# Designing a minibinder against a putative nuclear transport factor 2

A β-sheet face with nonpolar side chains set among polar and charged ones poses a chemical problem: a binder must cover the greasy patches without burying unpartnered charges. Here that face belongs to a putative nuclear transport factor 2 from Monocercomonoides exilis, and the binder is a 63-residue miniprotein. Every structure and every effect on binding below is a computational prediction, not a measurement.

Target sequence: MAATPQAASSSVQQLATETLQRYYTLLDTNREGLNTLYQPTSIMTMEGKEFVGAAILTQLKGLPQMKHTPKHFSIQPSPGPNCFHAMVIGEVQVAGTTASTLFAEYFHLVPNGTNFYVANQFFRTRIA

Starting binder: MEEEEEEEEEEEEEEEEEELMEVAEDVLEEMIEKNLKSEYRPNASGYRRLKERLRREVRRKRR

Predicted structure:
Amino acid sequence: MAATPQAASSSVQQLATETLQRYYTLLDTNREGLNTLYQPTSIMTMEGKEFVGAAILTQLKGLPQMKHTPKHFSIQPSPGPNCFHAMVIGEVQVAGTTASTLFAEYFHLVPNGTNFYVANQFFRTRIA
Amino acid sequence: MEEEEEEEEEEEEEEEEEELMEVAEDVLEEMIEKNLKSEYRPNASGYRRLKERLRREVRRKRR
């Protein structure tokens, strides 16, 4: 790789934001690629149900095909060096249906080398 | 006639924004209740700040 990774604090926050955008792209198009975003200690709470470590990807791969359209991201530093927490809100549509539902998701991102991993996340939808 | 269509579009956007914020608040409340043991959990002011920034992001879209 020839590109220079961003190392400044504002550059690190931009990388965290890009990680969230990439998360939804992978979730919609290549769920196996999400494996690099999790650690054995990662926790995902989806509609009130917890999944830990390897169970996270297993759960995500079992979901129907979806298209997420994130509309807003709010990201800020959290405790710890170069750690961030974020809220994402937007719409999601399950393939083969005509209805979109609203979703919100919280992420806690922790540095992992030159990338981030998701230490904790909560996902909910709301039928309007 | 065109004014009425614009008003309806603005009202629909405001309703969508509020609905999005309601889902975000549901997530934040659940996170607070369940994330008691996380070393990285935000404190009360951190949650408030994250929510306030999100609402500003939602409103800023409507310029």

Initially, the binder's first helix lays L20, V23, V27, L28 and M31 across a patch that includes target M87, I89, L102, A104, Y106 and F122. After a loop, its second helix follows the target strand bearing H72, S74 and Q76. Each candidate is made from, and compared with, the best design so far.

## 1. G46->S

With G46->S, the binder is expected to bind about as tightly. Glycine, in the second helix, only grazes target H85. Serine also brushes target Q76 and P77, and binder Y47 meets H85, but these additions apparently count for little. Glycine stays.

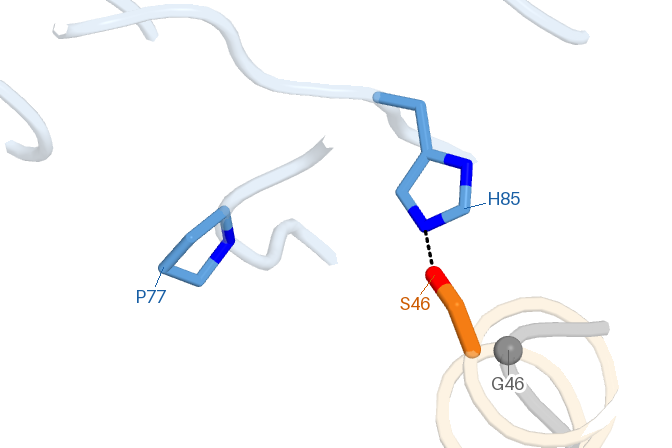
G46->S near target P77 and H85, with the old side chain gray, the new one orange and target residues blue. Dashes in these pictures mark polar contacts in a single prediction; only those that persist from model to model count as bonds in the text.

## 2. D26->N + G46->L

When D26->N + G46->L is introduced, predicted binding is essentially unchanged. Residue 26 remains marginal, skimming target R124 but no longer R126. Leucine rests against target H85 while binder P42 leaves it, perhaps an even exchange. Neither substitution is kept.

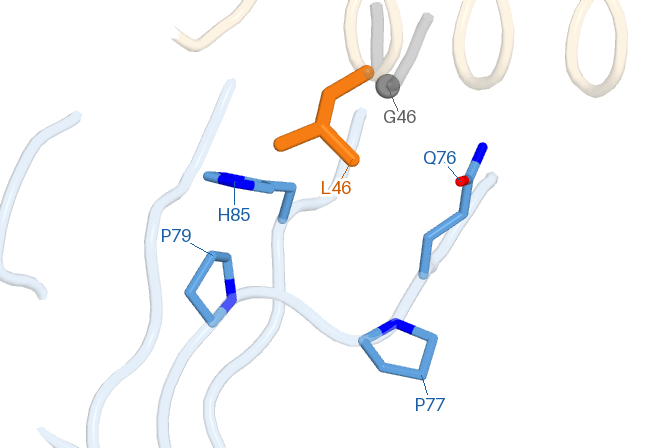
G46->L beside target Q76, P77, P79 and H85.

## 3. E13->L

E13->L is expected to leave binding as is. Neither side chain makes lasting contact from this part of the first helix, so the added hydrophobic surface has nothing to cover. It is not retained.

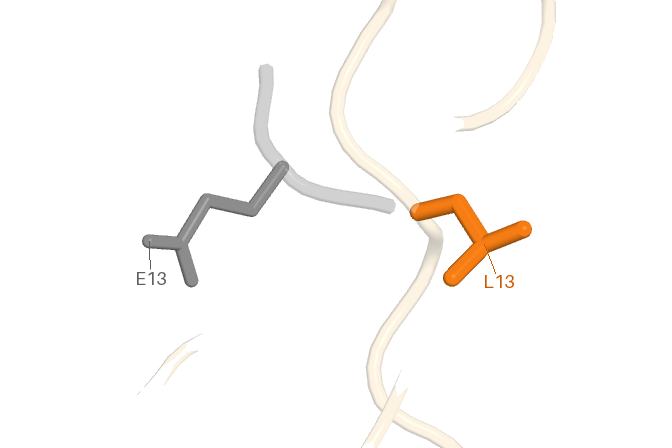
E13->L, with the old binder overlaid on the new pose and no target residue close enough to draw.

## 4. Y40->W

Y40->W is predicted to preserve affinity. The loop tyrosine lies against target H108 and V110, whereas tryptophan meets P79 and H85, and binder P42 loses H85. The larger ring seems merely to trade partners, and tyrosine remains.

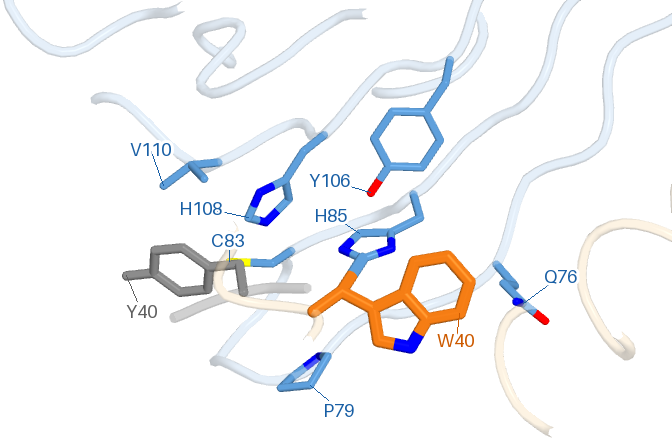
Y40->W among target P79, H85, H108 and V110.

## 5. L50->K

Against the target, L50->K is predicted to perform worse than the best design so far. Leucine nestles among target S74, Q76, H85, A86, M87 and Y106, with a hydrogen bond to S74 involving backbone. The lysine variant cannot be placed reliably, plausibly because this uncharged hollow offers its charge no partner. Leucine stays.

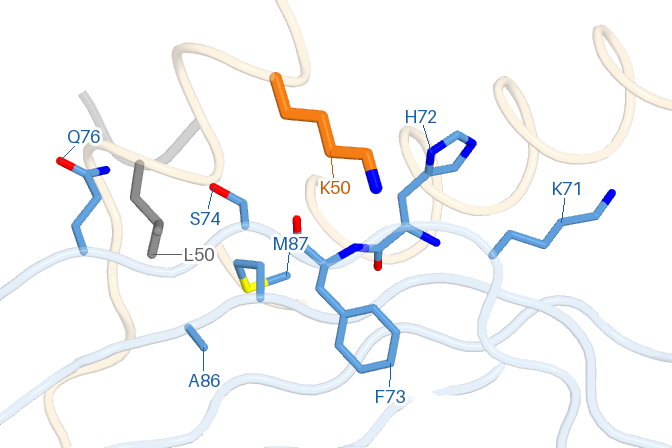
L50->K overlaid on the earlier pose, near target S74, Q76, A86 and M87.

## 6. Y40->N + L50->M

There is reason to expect that Y40->N + L50->M makes binding neither stronger nor weaker. Asparagine gives up the tyrosine's contacts. Methionine loses the S74 hydrogen bond but still touches target Q76, H85 and M87, while binder K34 gains a salt bridge to target E50. A flexible nonpolar residue seems acceptable at 50, though the pair is not adopted.

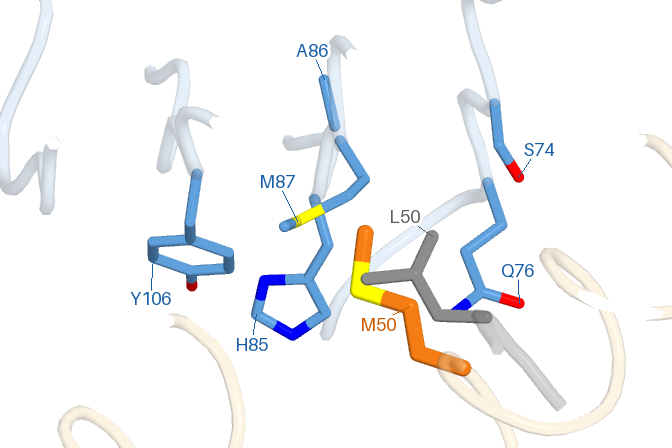
L50->M among target S74, Q76, H85, M87 and Y106.

## 7. M31->V

With M31->V, the binder is expected to bind far more tightly. Both residues contact target Y106 and F122, but binder L28 now reaches Y106, and binder Y47 meets H85 and Y106. Binder V23 loses target F103, and K34 loses its hydrogen bond to the target G48 backbone. Compact valine may let both helices settle around Y106. It is carried forward.

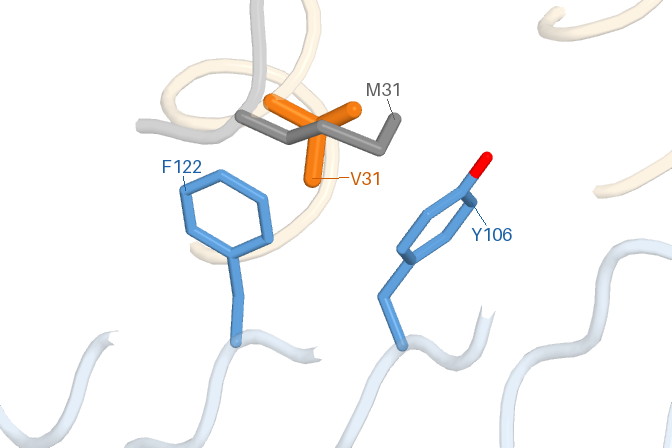
M31->V against target Y106 and F122.

## 8. V58->K

When V58->K enters the best design so far, predicted binding is greatly weakened. Valine, late in the second helix, leans on target H72; with lysine, no dependable arrangement emerges. A long, charged chain probably fits this spot poorly, and valine is kept.

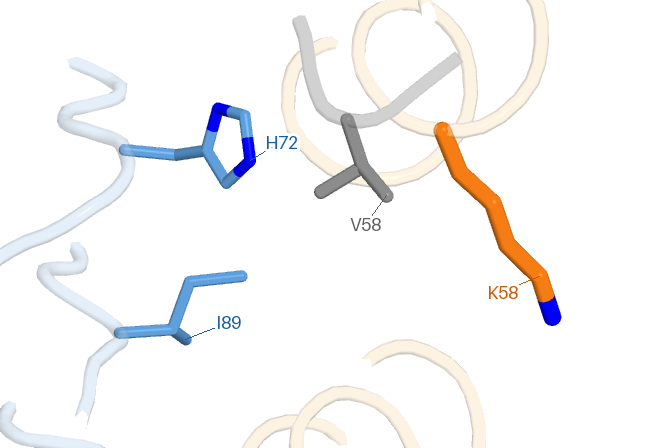
V58->K overlaid on the earlier pose, near target H72 and I89.

## 9. V23->I + L50->V

V23->I + L50->V is expected to weaken binding. Isoleucine adds target L102 to the contacts with A104, R124 and R126. Valine at 50 keeps the S74 hydrogen bond but loses target I75, A86 and Y106, and binder L28 and P42 also lose contacts. An underfilled hollow is plausible, although neither substitution is isolated. Both are dropped.

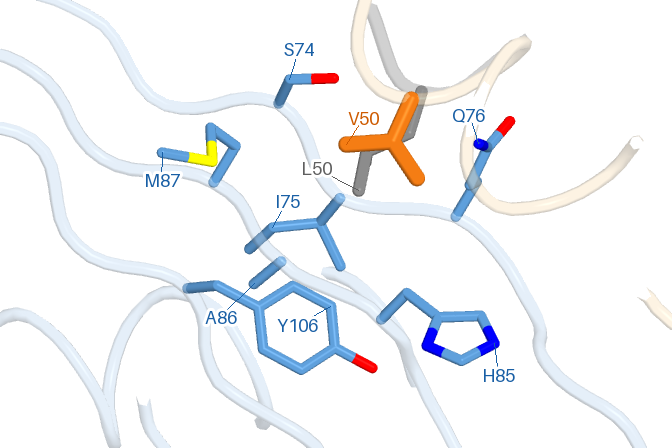
L50->V among target S74, I75, A86, M87 and Y106.

## 10. L28->Y + N43->L

L28->Y + N43->L is predicted to lower affinity sharply. Binder L28 normally touches target Y106, while N43, in the loop, has no stable partner. The variant's placement is uncertain. Tyrosine may crowd the interface, but the loop change could also contribute. Neither is kept.

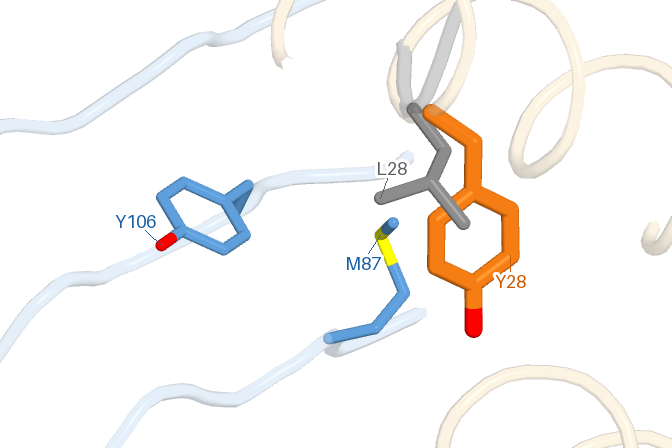
L28->Y near target M87 and Y106.

## 11. N43->V + L50->N

Against the target, N43->V + L50->N is predicted to perform far worse, and its binding mode is unresolved. Asparagine puts a short polar amide where leucine covers target M87 and Y106, probably at a cost in desolvation. The share of N43->V, at a position previously out of contact, is unknown. The pair is discarded.

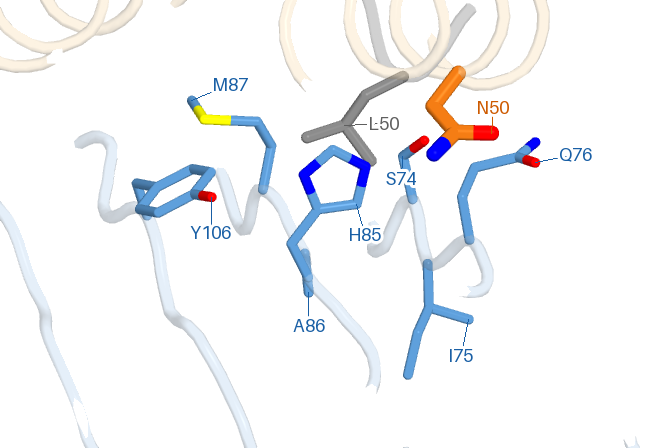
L50->N overlaid on the earlier pose, near target S74, Q76, M87 and Y106.

## 12. V58->L

There is reason to expect that V58->L makes binding weaker. Leucine keeps target H72 and adds I89, yet binder L28 loses Y106 and L54 loses M87. Together with the lysine result, this suggests that a longer side chain here disturbs packing elsewhere. Valine stays.

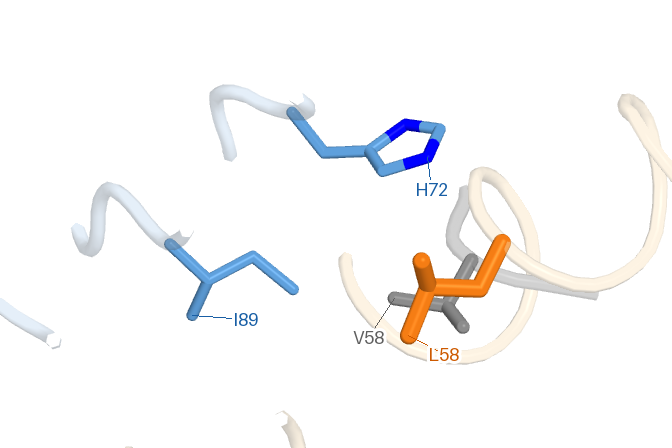
V58->L beside target H72 and I89.

## 13. L54->E

With L54->E, the binder is expected to bind much less tightly. Leucine spans target H72, S74, M87 and I89, whereas the glutamate variant yields no trustworthy complex. Burying a carboxylate against methionine and isoleucine is probably costly, and leucine is retained.

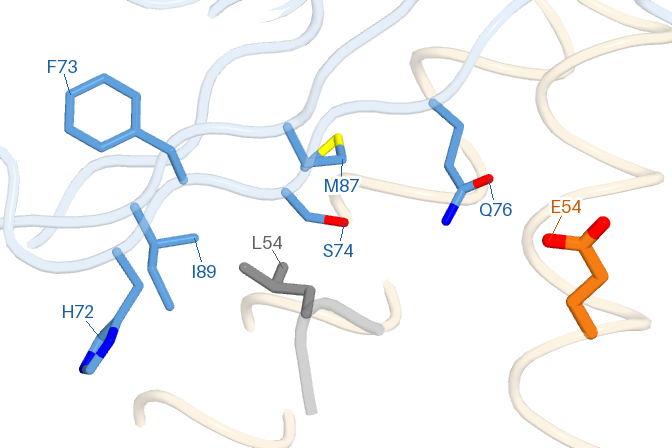
L54->E overlaid on the earlier pose, near target H72, S74, M87 and I89.

## 14. V23->L

When V23->L is introduced, predicted binding improves. Valine contacts target A104, R124 and R126; leucine extends to L102, F103 and T125 as well. Its reach appears to fill the space between these strands, outweighing the contacts lost between binder V27 and target Y106, and binder L54 and target M87. It is carried forward.

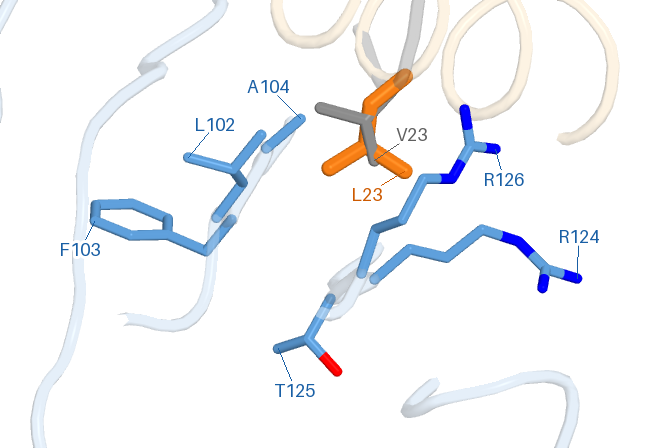
V23->L among target L102, F103, A104, R124, T125 and R126.

## 15. L50->P

L50->P is expected to weaken binding greatly. Proline holds none of leucine's contacts, the binder shifts, and its L28 and P42 lose their partners. Lacking an amide hydrogen, proline may distort the second helix as well as vacate the hollow. Leucine remains.

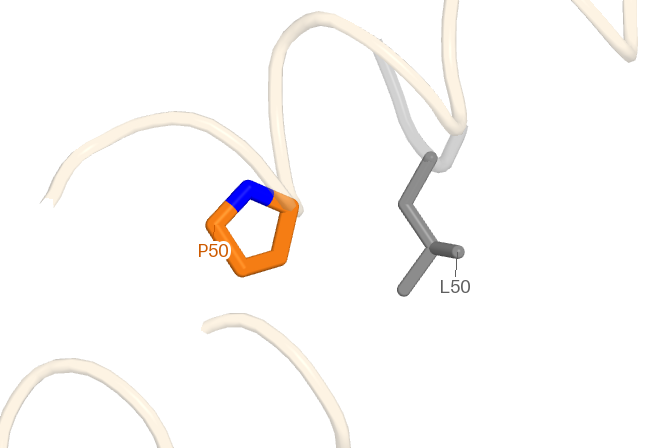
L50->P, with the old binder overlaid on the new pose and no target residue close enough to draw.

## 16. E19->K + K51->I

E19->K + K51->I is predicted to enhance affinity. Glutamate only skirts target L102, R126 and A128, while lysine lies along L102 and A128, presumably through its methylenes. Neither residue at 51 engages the target steadily. Binder A24 and L54 gain target M87, although binder E22 loses its salt bridge to R126. The credit cannot be divided, and both substitutions are carried forward.

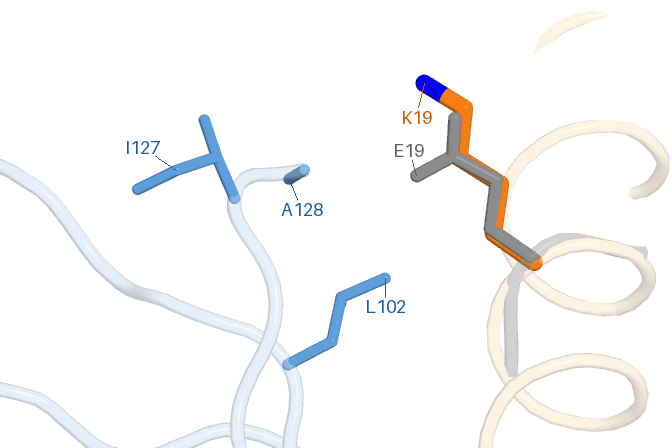
E19->K beside target L102, I127 and A128.

## 17. A24->I

Against the target, A24->I is predicted to perform worse than the best design so far. Isoleucine adds target I89 to alanine's contact with M87, and the E22 salt bridge returns. However, binder K19, L20 and L54 lose target L102, G90 and F73, respectively, suggesting that the bulk nudges neighbors out of place. Alanine stays.

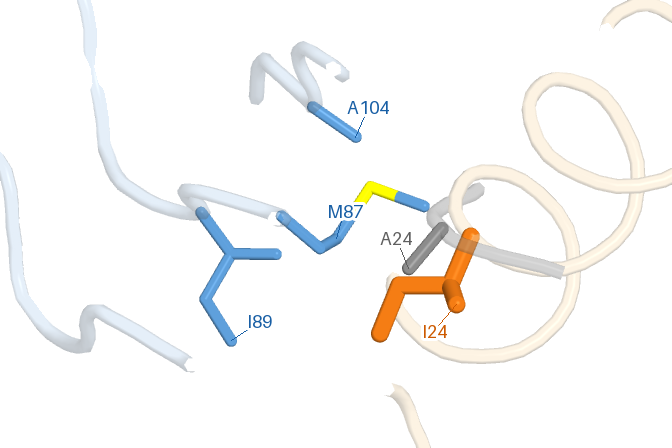
A24->I near target M87, I89 and A104.

## 18. Y40->H

There is reason to expect that Y40->H leaves binding much the same. Tyrosine by now rests on target P79 and G80, and histidine makes no persistent contact. Binder N43 and G46 gain interactions while K19, D26 and P42 lose some. Position 40 again seems permissive, and tyrosine is kept.

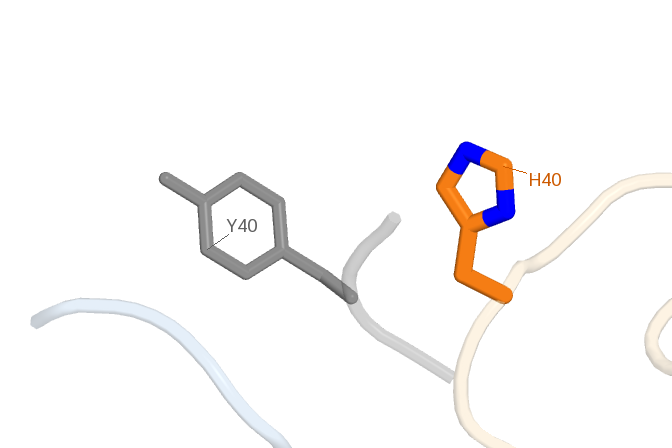
Y40->H, with the old binder overlaid on the new pose and no target residue close enough to draw.

## What the target asks of a binder

The best design overall is candidate 16, which combines M31->V, V23->L and E19->K + K51->I. It is predicted, with a confidently modelled interface, to bind far better than the starting binder.

Final binder: MEEEEEEEEEEEEEEEEEKLMELAEDVLEEVIEKNLKSEYRPNASGYRRLIERLRREVRRKRR

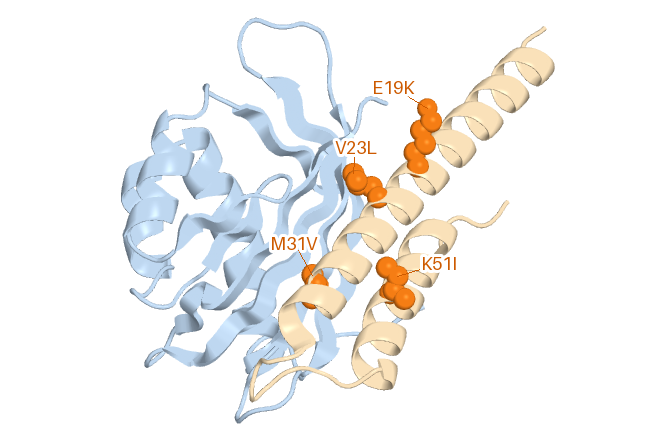
The final complex, with the target pale blue, the binder pale orange and side chains that differ from the start as orange spheres.

The predictions favor nonpolar side chains sized to their sites. On the binder's first helix, these are leucine at 23 between target L102 and R126, alanine at 24 over M87, and valine at 31 against Y106 and F122, supported by L20, V27 and L28. On the second, they are leucine or possibly methionine at 50, leucine at 54 over target M87 and I89, and valine at 58 beside H72. Charged residues sit at the rim, where binder E16, D26 and E30 pair with target K71, R126 and R124, and lysine at 19 is favored together with isoleucine at 51.

Binder positions 13, 40 and 46 tolerate the changes tried without predicted gain. The predictions disfavor lysine at 50 or 58, glutamate at 54, proline at 50 and extra bulk at 24 or 58, where a new contact comes at the expense of existing ones.